An aspartate on one helix of uridylate kinase sat beside a glycine-histidine-threonine loop, presenting a negative charge next to a run of accessible backbone. A 76-residue minibinder was varied against this site, and each trial was compared with the best design up to that point, called the parent sequence. All structures and changes in binding were computed predictions, and none was measured in an experiment.

Target sequence: MKVVLSLGGSVLSNESEKIREFAKTIESVAQQNQVFVVVGGGKLAREYIKRARELGASETFCDYIGIAATRLNAMLLISAIPSAAKKVPVDFMEAEELSKLYRVVVMGGTFPGHTTDATAALLAEFIKADVFINATNVDGVYSADPKSDTSAVKYDRLSPQQLVEIVSRSSAKAGTNVVIDLLAAKIIERSKIKTYVILGTPENIMKAVKGEAVGTVIA

Starting binder sequence: SDDDDERAFRRFLKLFYRYFLAPDNTFEDRDDLARYVRNSSPRMRRRMRRYMRRFFERAGFTRREIRLVLDSYFGR

The predicted pose of the binder on its target:
Amino acid sequence: MKVVLSLGGSVLSNESEKIREFAKTIESVAQQNQVFVVVGGGKLAREYIKRARELGASETFCDYIGIAATRLNAMLLISAIPSAAKKVPVDFMEAEELSKLYRVVVMGGTFPGHTTDATAALLAEFIKADVFINATNVDGVYSADPKSDTSAVKYDRLSPQQLVEIVSRSSAKAGTNVVIDLLAAKIIERSKIKTYVILGTPENIMKAVKGEAVGTVIA
Amino acid sequence: SDDDDERAFRRFLKLFYRYFLAPDNTFEDRDDLARYVRNSSPRMRRRMRRYMRRFFERAGFTRREIRLVLDSYFGR
Repeated sequence: MKVVLSLGGSVLSNESEKIREFAKTIESVAQQNQVFVVVGGGKLAREYIKRARELGASETFCDYIGIAATRLNAMLLISAIPSAAKKVPVDFMEAEELSKLYRVVVMGGTFPGHTTDATAALLAEFIKADVFINATNVDGVYSADPKSDTSAVKYDRLSPQQLVEIVSRSSAKAGTNVVIDLLAAKIIERSKIKTYVILGTPENIMKAVKGEAVGTVIA
Repeated sequence: SDDDDERAFRRFLKLFYRYFLAPDNTFEDRDDLARYVRNSSPRMRRRMRRYMRRFFERAGFTRREIRLVLDSYFGR
């Protein structure tokens, strides 16, 4: 299978043990699959962008700083994955070309105007992935913010159309029930790629790759 | 004034971009945008609503999806 795994910035810490755990998982998945990993900029990106704004940078320049942070995080993860390409591709075409030679391709952001989740969804569409896995700090898509609403319910399965409606309805609301951005959700809908939104753990990633019930399945 | 209105609208565009389009968007960016819209004058809110409607139309969202997004920011 062709697997696209999006590791949110909060999921991939800079602690070596956490990076090793994910690297081992990615290598295991790569034994029987072609794996693409997209990483976010996390705290590194936010800190640098805050400073860049204080120094007067334009929003577009801040985006390039954030993209650079994602590429640095990608290089760090690559260092722990023996079967990964040693280059962070600059776009989806290069990612596809590298995948002809390597079982694992790790990338960050590409161009201004795309969230990290949107970038991962676009990559999945471009390579015609069999499954897209969004690994985040929440264990699925909820009816309301589970941190502030004890009656919030996790959805086990949603249609792509239902996902877009939930994200649209929640667009201005505070909370974590919006675990994927609106543009990424729309790309998932148009591409019809089977998508998992999961809590980013090695166990849950393995379950999603195997097609087991975990998190929220968009299909 | 017209100059003040244009500055206010440019700030809205910056906040809109930070949440919807920036690669490193956060929940704080959403809150900043929502707060700015909420605190804007009725005239400015109507202008913001028109901009957002056109944006999501061009991005391929359905009329229903756009209504849900706009109601989330502006109410009915």

At the start, the binder's first helix and the following loop met that aspartate, Asp63, and the target's Gly113 to Thr116. The binder's later helices covered a second target patch, between Val164 and Lys186.

Trial 1 made the replacements P23N, D24F and V69H. In the binder's loop, Pro23 had rested on target Asp63 and His114 and hydrogen-bonded through its backbone to Thr116, while Asp24 touched target Ile49. Val69, in helix 4, lay against target Ser168. In predicted binding, the variant was impaired. It could not be placed reliably on the target, so no contacts explained the loss.

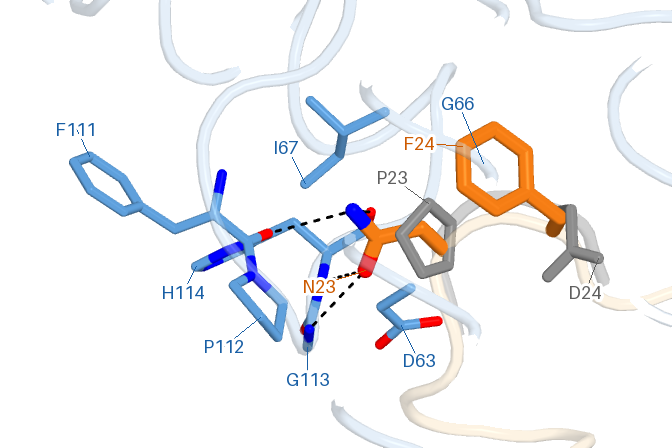
P23N and D24F near target Asp63, Ile67 and His114, with old side chains in gray, new ones in orange and target residues in blue. The close-ups each come from a single predicted structure, whose polar contacts are dashed; the text follows the consensus of the predictions, so the two can differ.

Trial 2 paired A22G with E65Q. The loop residue Ala22 had only grazed target Asp63, His114 and Thr115, whereas Glu65 in helix 4 touched target Val164 and formed a salt bridge with Lys186. Relative to the parent sequence, the pair seemed to strongly disfavor the modelled complex. No dependable arrangement emerged. Losing the salt bridge while loosening the loop may have been too costly.

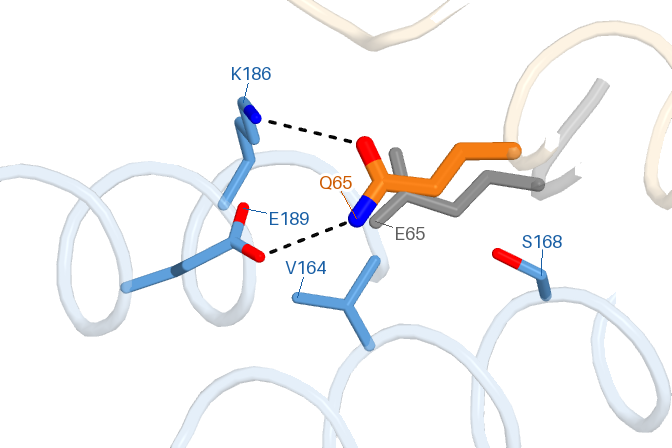
E65Q beside target Val164, Lys186 and Glu189.

Trial 3 combined A22G with S72A and Y73F in helix 4. Ser72 had hydrogen-bonded to the target backbone at Arg169 and Ala172, and Tyr73 to target Ser171. Predicted binding went down. Phe73 still lay on target Ser171 and Ala172, but the bonds made by both hydroxyl groups were gone, and binder Tyr17 lost its hold on target Asp63. Together these losses plausibly explained the decline.

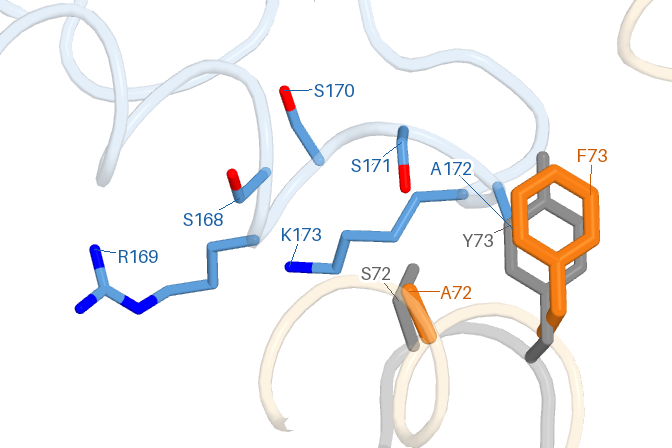
S72A and Y73F along target Ser168 to Lys173.

Trial 4 introduced L21Y and P23V. Leu21, at the end of helix 1, had touched target Gly113 and paired its backbone with His114, close to where Pro23 sat on target Asp63. The variant's computed binding was improved, and it became the parent sequence. Tyr21 additionally reached target Leu183, while Val23 touched target Ile67 and gained a backbone hydrogen bond to Asp63. Proline lacks an amide hydrogen, so replacing it may have supplied a donor for the aspartate, although neither replacement was tested alone.

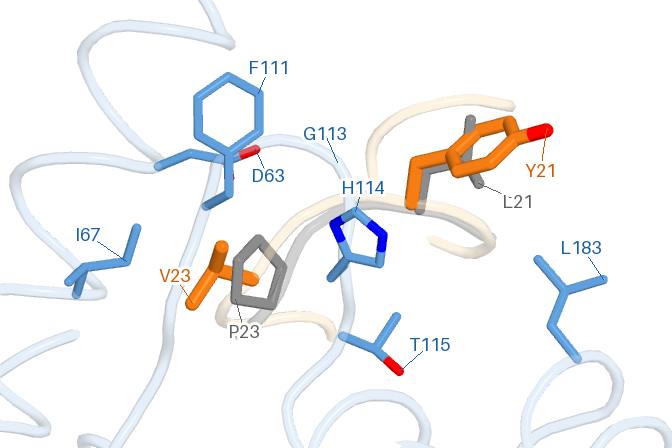
P23V and L21Y among target Asp63, Ile67, Gly113 and Leu183.

Trial 5 brought together R18V, V23Y, T26N and F27L. Arg18 in helix 1 had formed a salt bridge with target Glu59, and Val23 had lain on target Asp63 and Ile67. The loop's Thr26 skimmed target Arg46, and Phe27 in helix 2 met target Val178. Against the parent sequence, the set appeared to heavily disfavor the predicted complex. The binder's position became uncertain, leaving the lost salt bridge as just one possible cause.

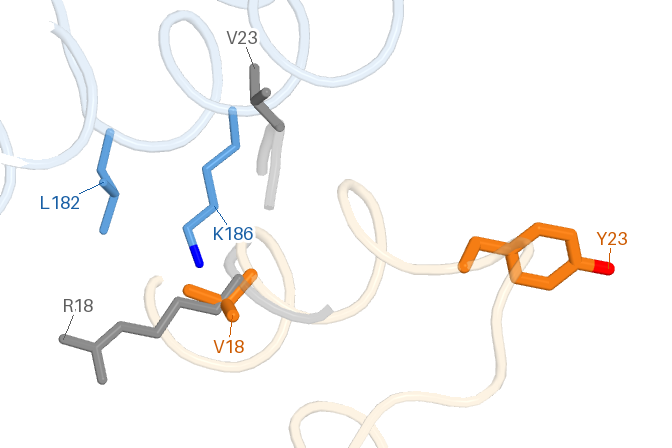
V23Y and R18V, with the old binder laid onto the new pose and target Leu182 and Lys186 drawn.

Trial 6 tested V23I and E65Q, altering the valine on target Ile67 and the glutamate paired with target Lys186. Expected binding was probably down, and the parent sequence stayed. Ile23 added contacts with target Gly66 and Gly109, while Gln65 exchanged the salt bridge for hydrogen bonds to target Lys186 and Glu189. The missing charge pair may have outweighed the extra packing.

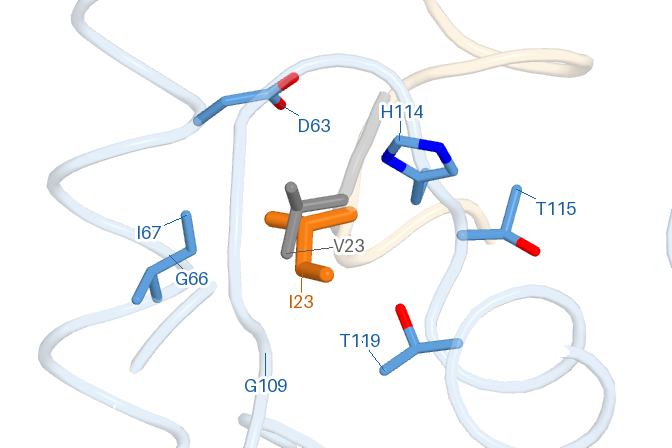
V23I near target Asp63, Gly66, Ile67 and Gly109.

Trial 7 comprised T26I, A34Y, R64Y and S72M. Thr26 had lain near target Arg46, and Ala34 in helix 2 against target Ala172. In helix 4, Arg64 had a salt bridge to target Glu165, and Ser72 bonded to the target backbone. For binding, the variant was predicted to be severely impaired. No trustworthy placement was found, though larger side chains at both 34 and 72 could have crowded target Ala172.

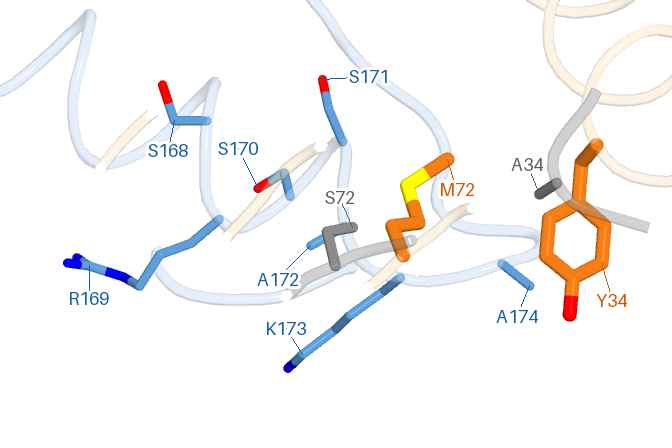
S72M and A34Y around target Arg169, Ser171 and Ala172.

Trial 8 made Y17R, V23Y and E65Q. Tyr17 in helix 1 had touched target Glu59 and hydrogen-bonded to Asp63 and the Gly113 backbone, while Val23 and Glu65 met target Ile67 and Lys186, respectively. The replacements seemed to disfavor complex formation in the model. Arg17 merely brushed target Thr60, and binder residues 18 and 65 lost their salt bridges. Tyr23 stretched to target Val39, Thr70 and Gly109 but left Asp63, suggesting that a longer reach did not repay the contacts surrendered.

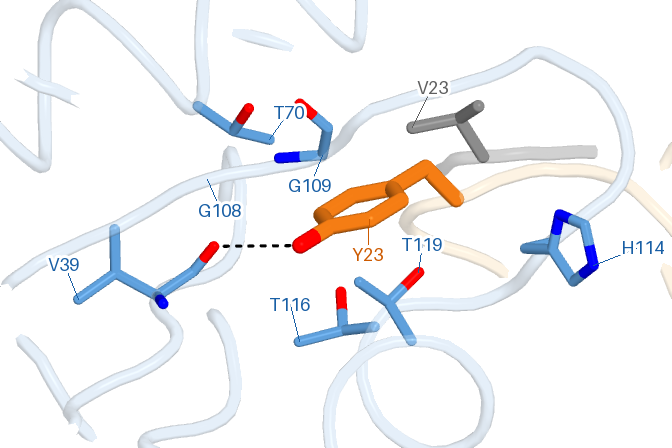
V23Y among target Val39, Thr70, Gly109 and Thr116.

Trial 9 joined F27D, A34V, M48Y and S72A. Phe27 had rested on target Val178, Ala34 and Ser72 had met target Ala172, and Met48 in helix 3 had no lasting target contact. Computed binding fell below that of the parent sequence. Val34 kept its contact and Tyr48 stayed off the interface, but Asp27 and Ala72 scarcely reached the target. Those losses may have contributed, as might changes within the binder's own fold.

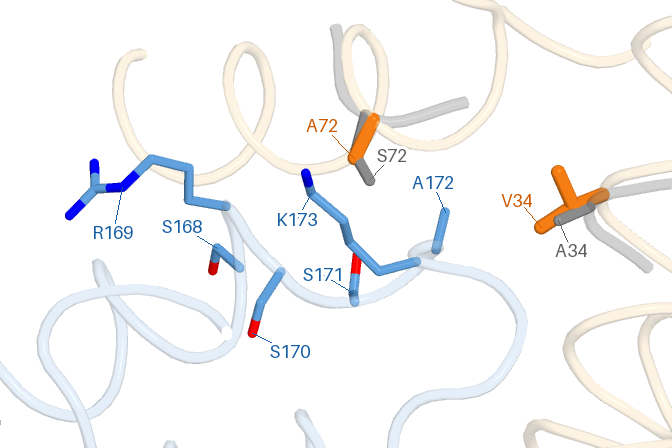
S72A and A34V beside target Arg169, Ser171 and Ala172.

Trial 10 applied Y21L, A22G, V23I and S72A. Tyr21 had touched target Gly113 and Leu183, Ala22 had made only glancing contact, Val23 had sat on target Asp63 and Ile67, and Ser72 had bonded to the target backbone. Predicted binding was slightly improved, and this variant became the parent sequence. Ile23 kept the backbone bonds and added target Gly66, while Leu21 gave up target Leu183 and Ala72 lost the serine's bonds. A fuller fit at position 23, perhaps eased by the adjacent glycine, may have narrowly offset these losses.

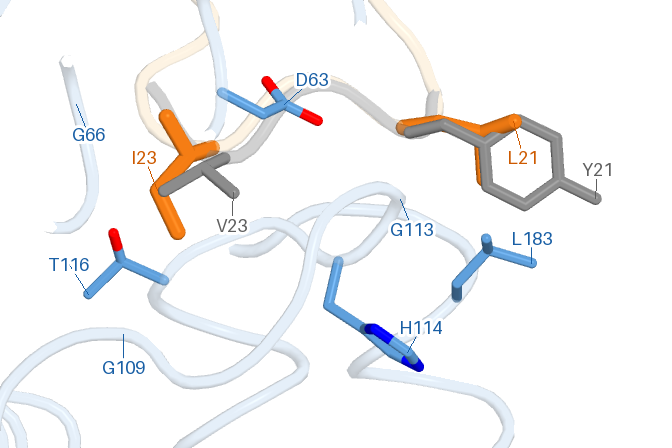
V23I and Y21L near target Asp63, Gly66, Gly113 and Leu183.

Trial 11 carried K14R, L21I and F27A. Lys14 in helix 1 had leaned on target Glu59, Leu21 on target Gly113, and Phe27 only lightly on target Gly175 and Val178. Compared with the parent sequence, these changes appeared to disfavor the computed complex. Ile21 preserved the leucine's contacts, but Arg14 had no stable partner and binder Tyr17 parted from target Gly113. Helix 1 may therefore have been less well seated.

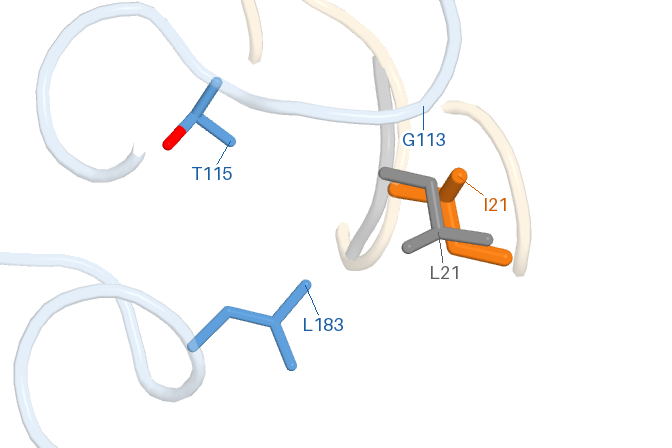
L21I beside target Gly113, Thr115 and Leu183.

Trial 12 used L21M, I23Y and E65Q. Leu21 had met target Gly113, Ile23 had covered target Asp63, Gly66 and Ile67, and Glu65 had paired with target Lys186. Modelled binding dropped. Met21 behaved much like leucine, whereas Tyr23 left target Ile67 for Val39 and Thr70, and Gln65 again lacked the salt bridge. Either of those two changes could have been responsible.

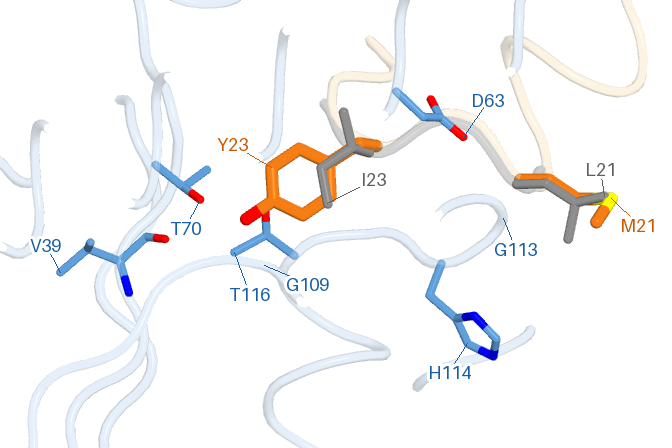
I23Y and L21M among target Val39, Asp63, Thr70 and Gly113.

Trial 13 grouped Y17R, L21F, E65Q and V69I, at positions that had contacted target Asp63, Gly113, Lys186 and Ser168, respectively. In expected binding, the variant was slightly impaired. Here Arg17 formed a salt bridge with target Asp63, Phe21 reached target Leu183, and Ile69 reached target Leu182. These gains may have partly compensated for losing the tyrosine's hydrogen bonds and the glutamate's charge.

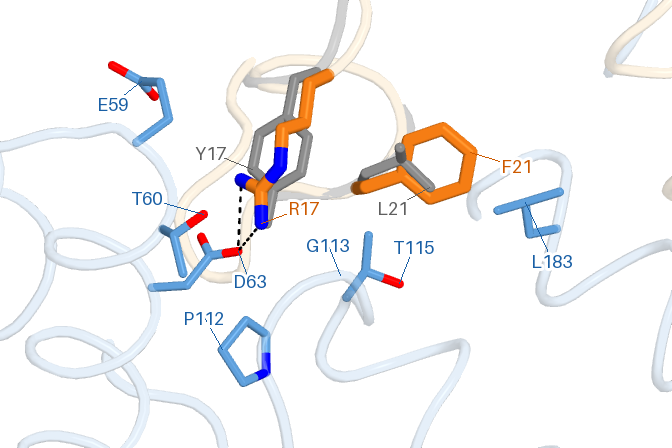
Y17R and L21F near target Glu59, Asp63, Gly113 and Leu183.

Trial 14 coupled R30Y with G60E. Arg30 in helix 2 had run along target Ser171 to Ala174, and Gly60, in the loop after helix 3, had a backbone hydrogen bond to target Lys186. The pair was predicted to greatly disfavor complex formation. Both new residues retained those contacts, and Tyr30 even added hydrogen bonds, so local contacts did not explain the result. Elsewhere, binder Ile23 lost a bond to target Thr116, hinting at a wider shift.

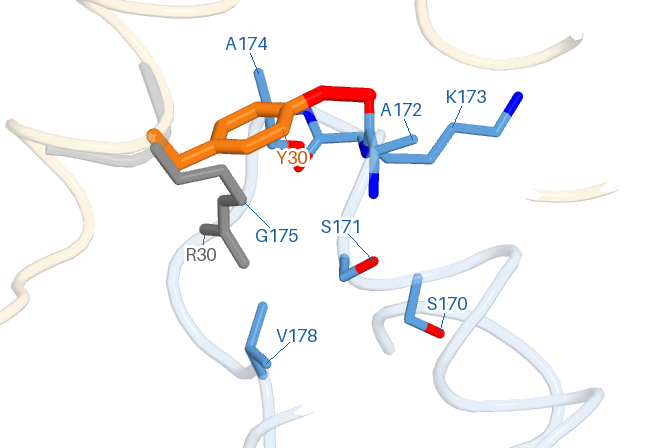
R30Y along target Ser171, Ala172, Lys173 and Ala174.

Trial 15 made L21F and N25R. Leu21 had paired its backbone with target His114, and the loop's Asn25 had hovered by target Thr115 and Asp181. Predicted binding was sharply down against the parent sequence. Phe21 reached target Leu183 and Arg25 met target Asp181, but the His114 bond vanished and binder Ile23 no longer lay against target Asp63 and Ile67. Since Phe21 had kept that bond in trial 13, the arginine or the combination may have displaced the loop.

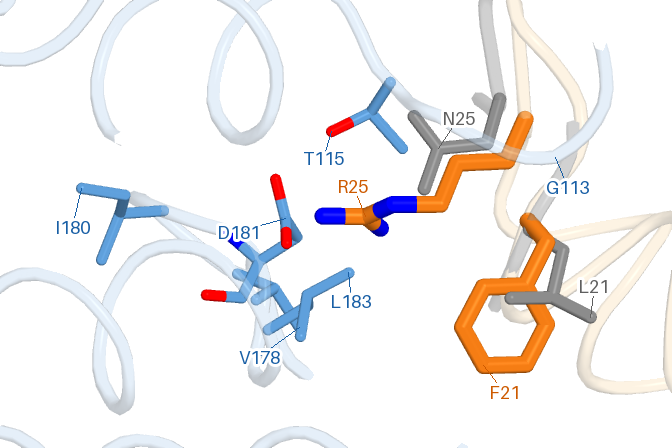
L21F and N25R near target Gly113, Thr115, Asp181 and Leu183.

Trial 16 combined A59Q, A72S and Y73F. Ala59 in helix 3 had only grazed target Lys186, Ala72 had sat loosely by target Arg169 and Ala172, and Tyr73 had bonded to the backbone of target Ser171. Computed binding was improved, and the replacements were kept. Gln59 touched target Leu183, Ser72 regained its bonds to the target backbone, and Phe73 kept the ring's packing while binder Tyr19 bonded to target Ser171. Because Y73F had also featured in the decline of trial 3, the serine or glutamine seemed the likelier contributor, though neither was isolated.

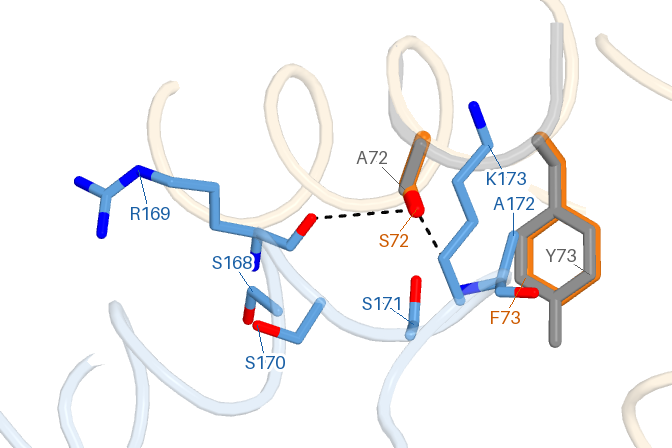
A72S and Y73F beside target Arg169, Ser171 and Ala172.

The design from trial 16 was the best overall. It differed from the start by A22G, P23I, A59Q and Y73F and was predicted to bind far better, with moderate confidence in the modelled interface.

Final binder sequence: SDDDDERAFRRFLKLFYRYFLGIDNTFEDRDDLARYVRNSSPRMRRRMRRYMRRFFERQGFTRREIRLVLDSFFGR

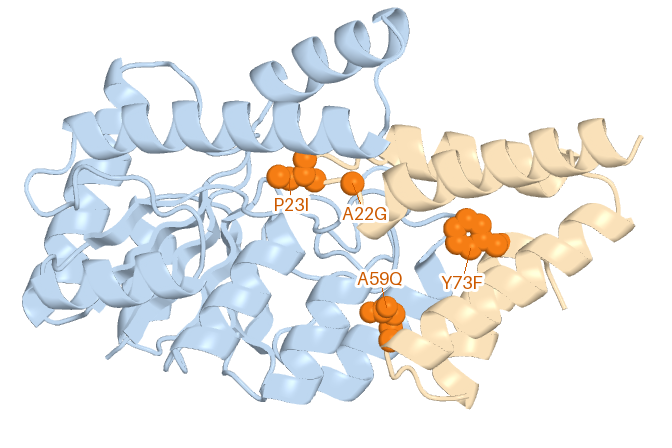
The whole final complex, with the target in pale blue, the binder in pale orange and side chains that differ from the start as orange spheres.

Taken together, the predictions favored a binder whose backbone at positions 21 and 23 hydrogen-bonded to target His114, Thr116 and Asp63. Position 23 did best with a branched aliphatic side chain against target Ile67, and leucine sufficed at 21. On helix 1, the favored designs kept Tyr17 between target Asp63 and Gly113, with Lys14 and Arg18 facing target Glu59. At the second patch they kept Arg64 and Glu65 opposite target Glu165 and Lys186, the rings of Phe56 and Phe61 on target Leu182, and Arg30 along the target loop at Ala172. The best also offered a small hydroxyl at 72, an aromatic ring at 73 and glutamine at 59.

The predictions went against variants with tyrosine at 23, arginine at 17 or neutral glutamine at 65, and strongly against those containing Arg25, Tyr30 with Glu60, or Tyr34 with Met72. Every trial changed several residues, so these preferences described combinations more securely than any single replacement.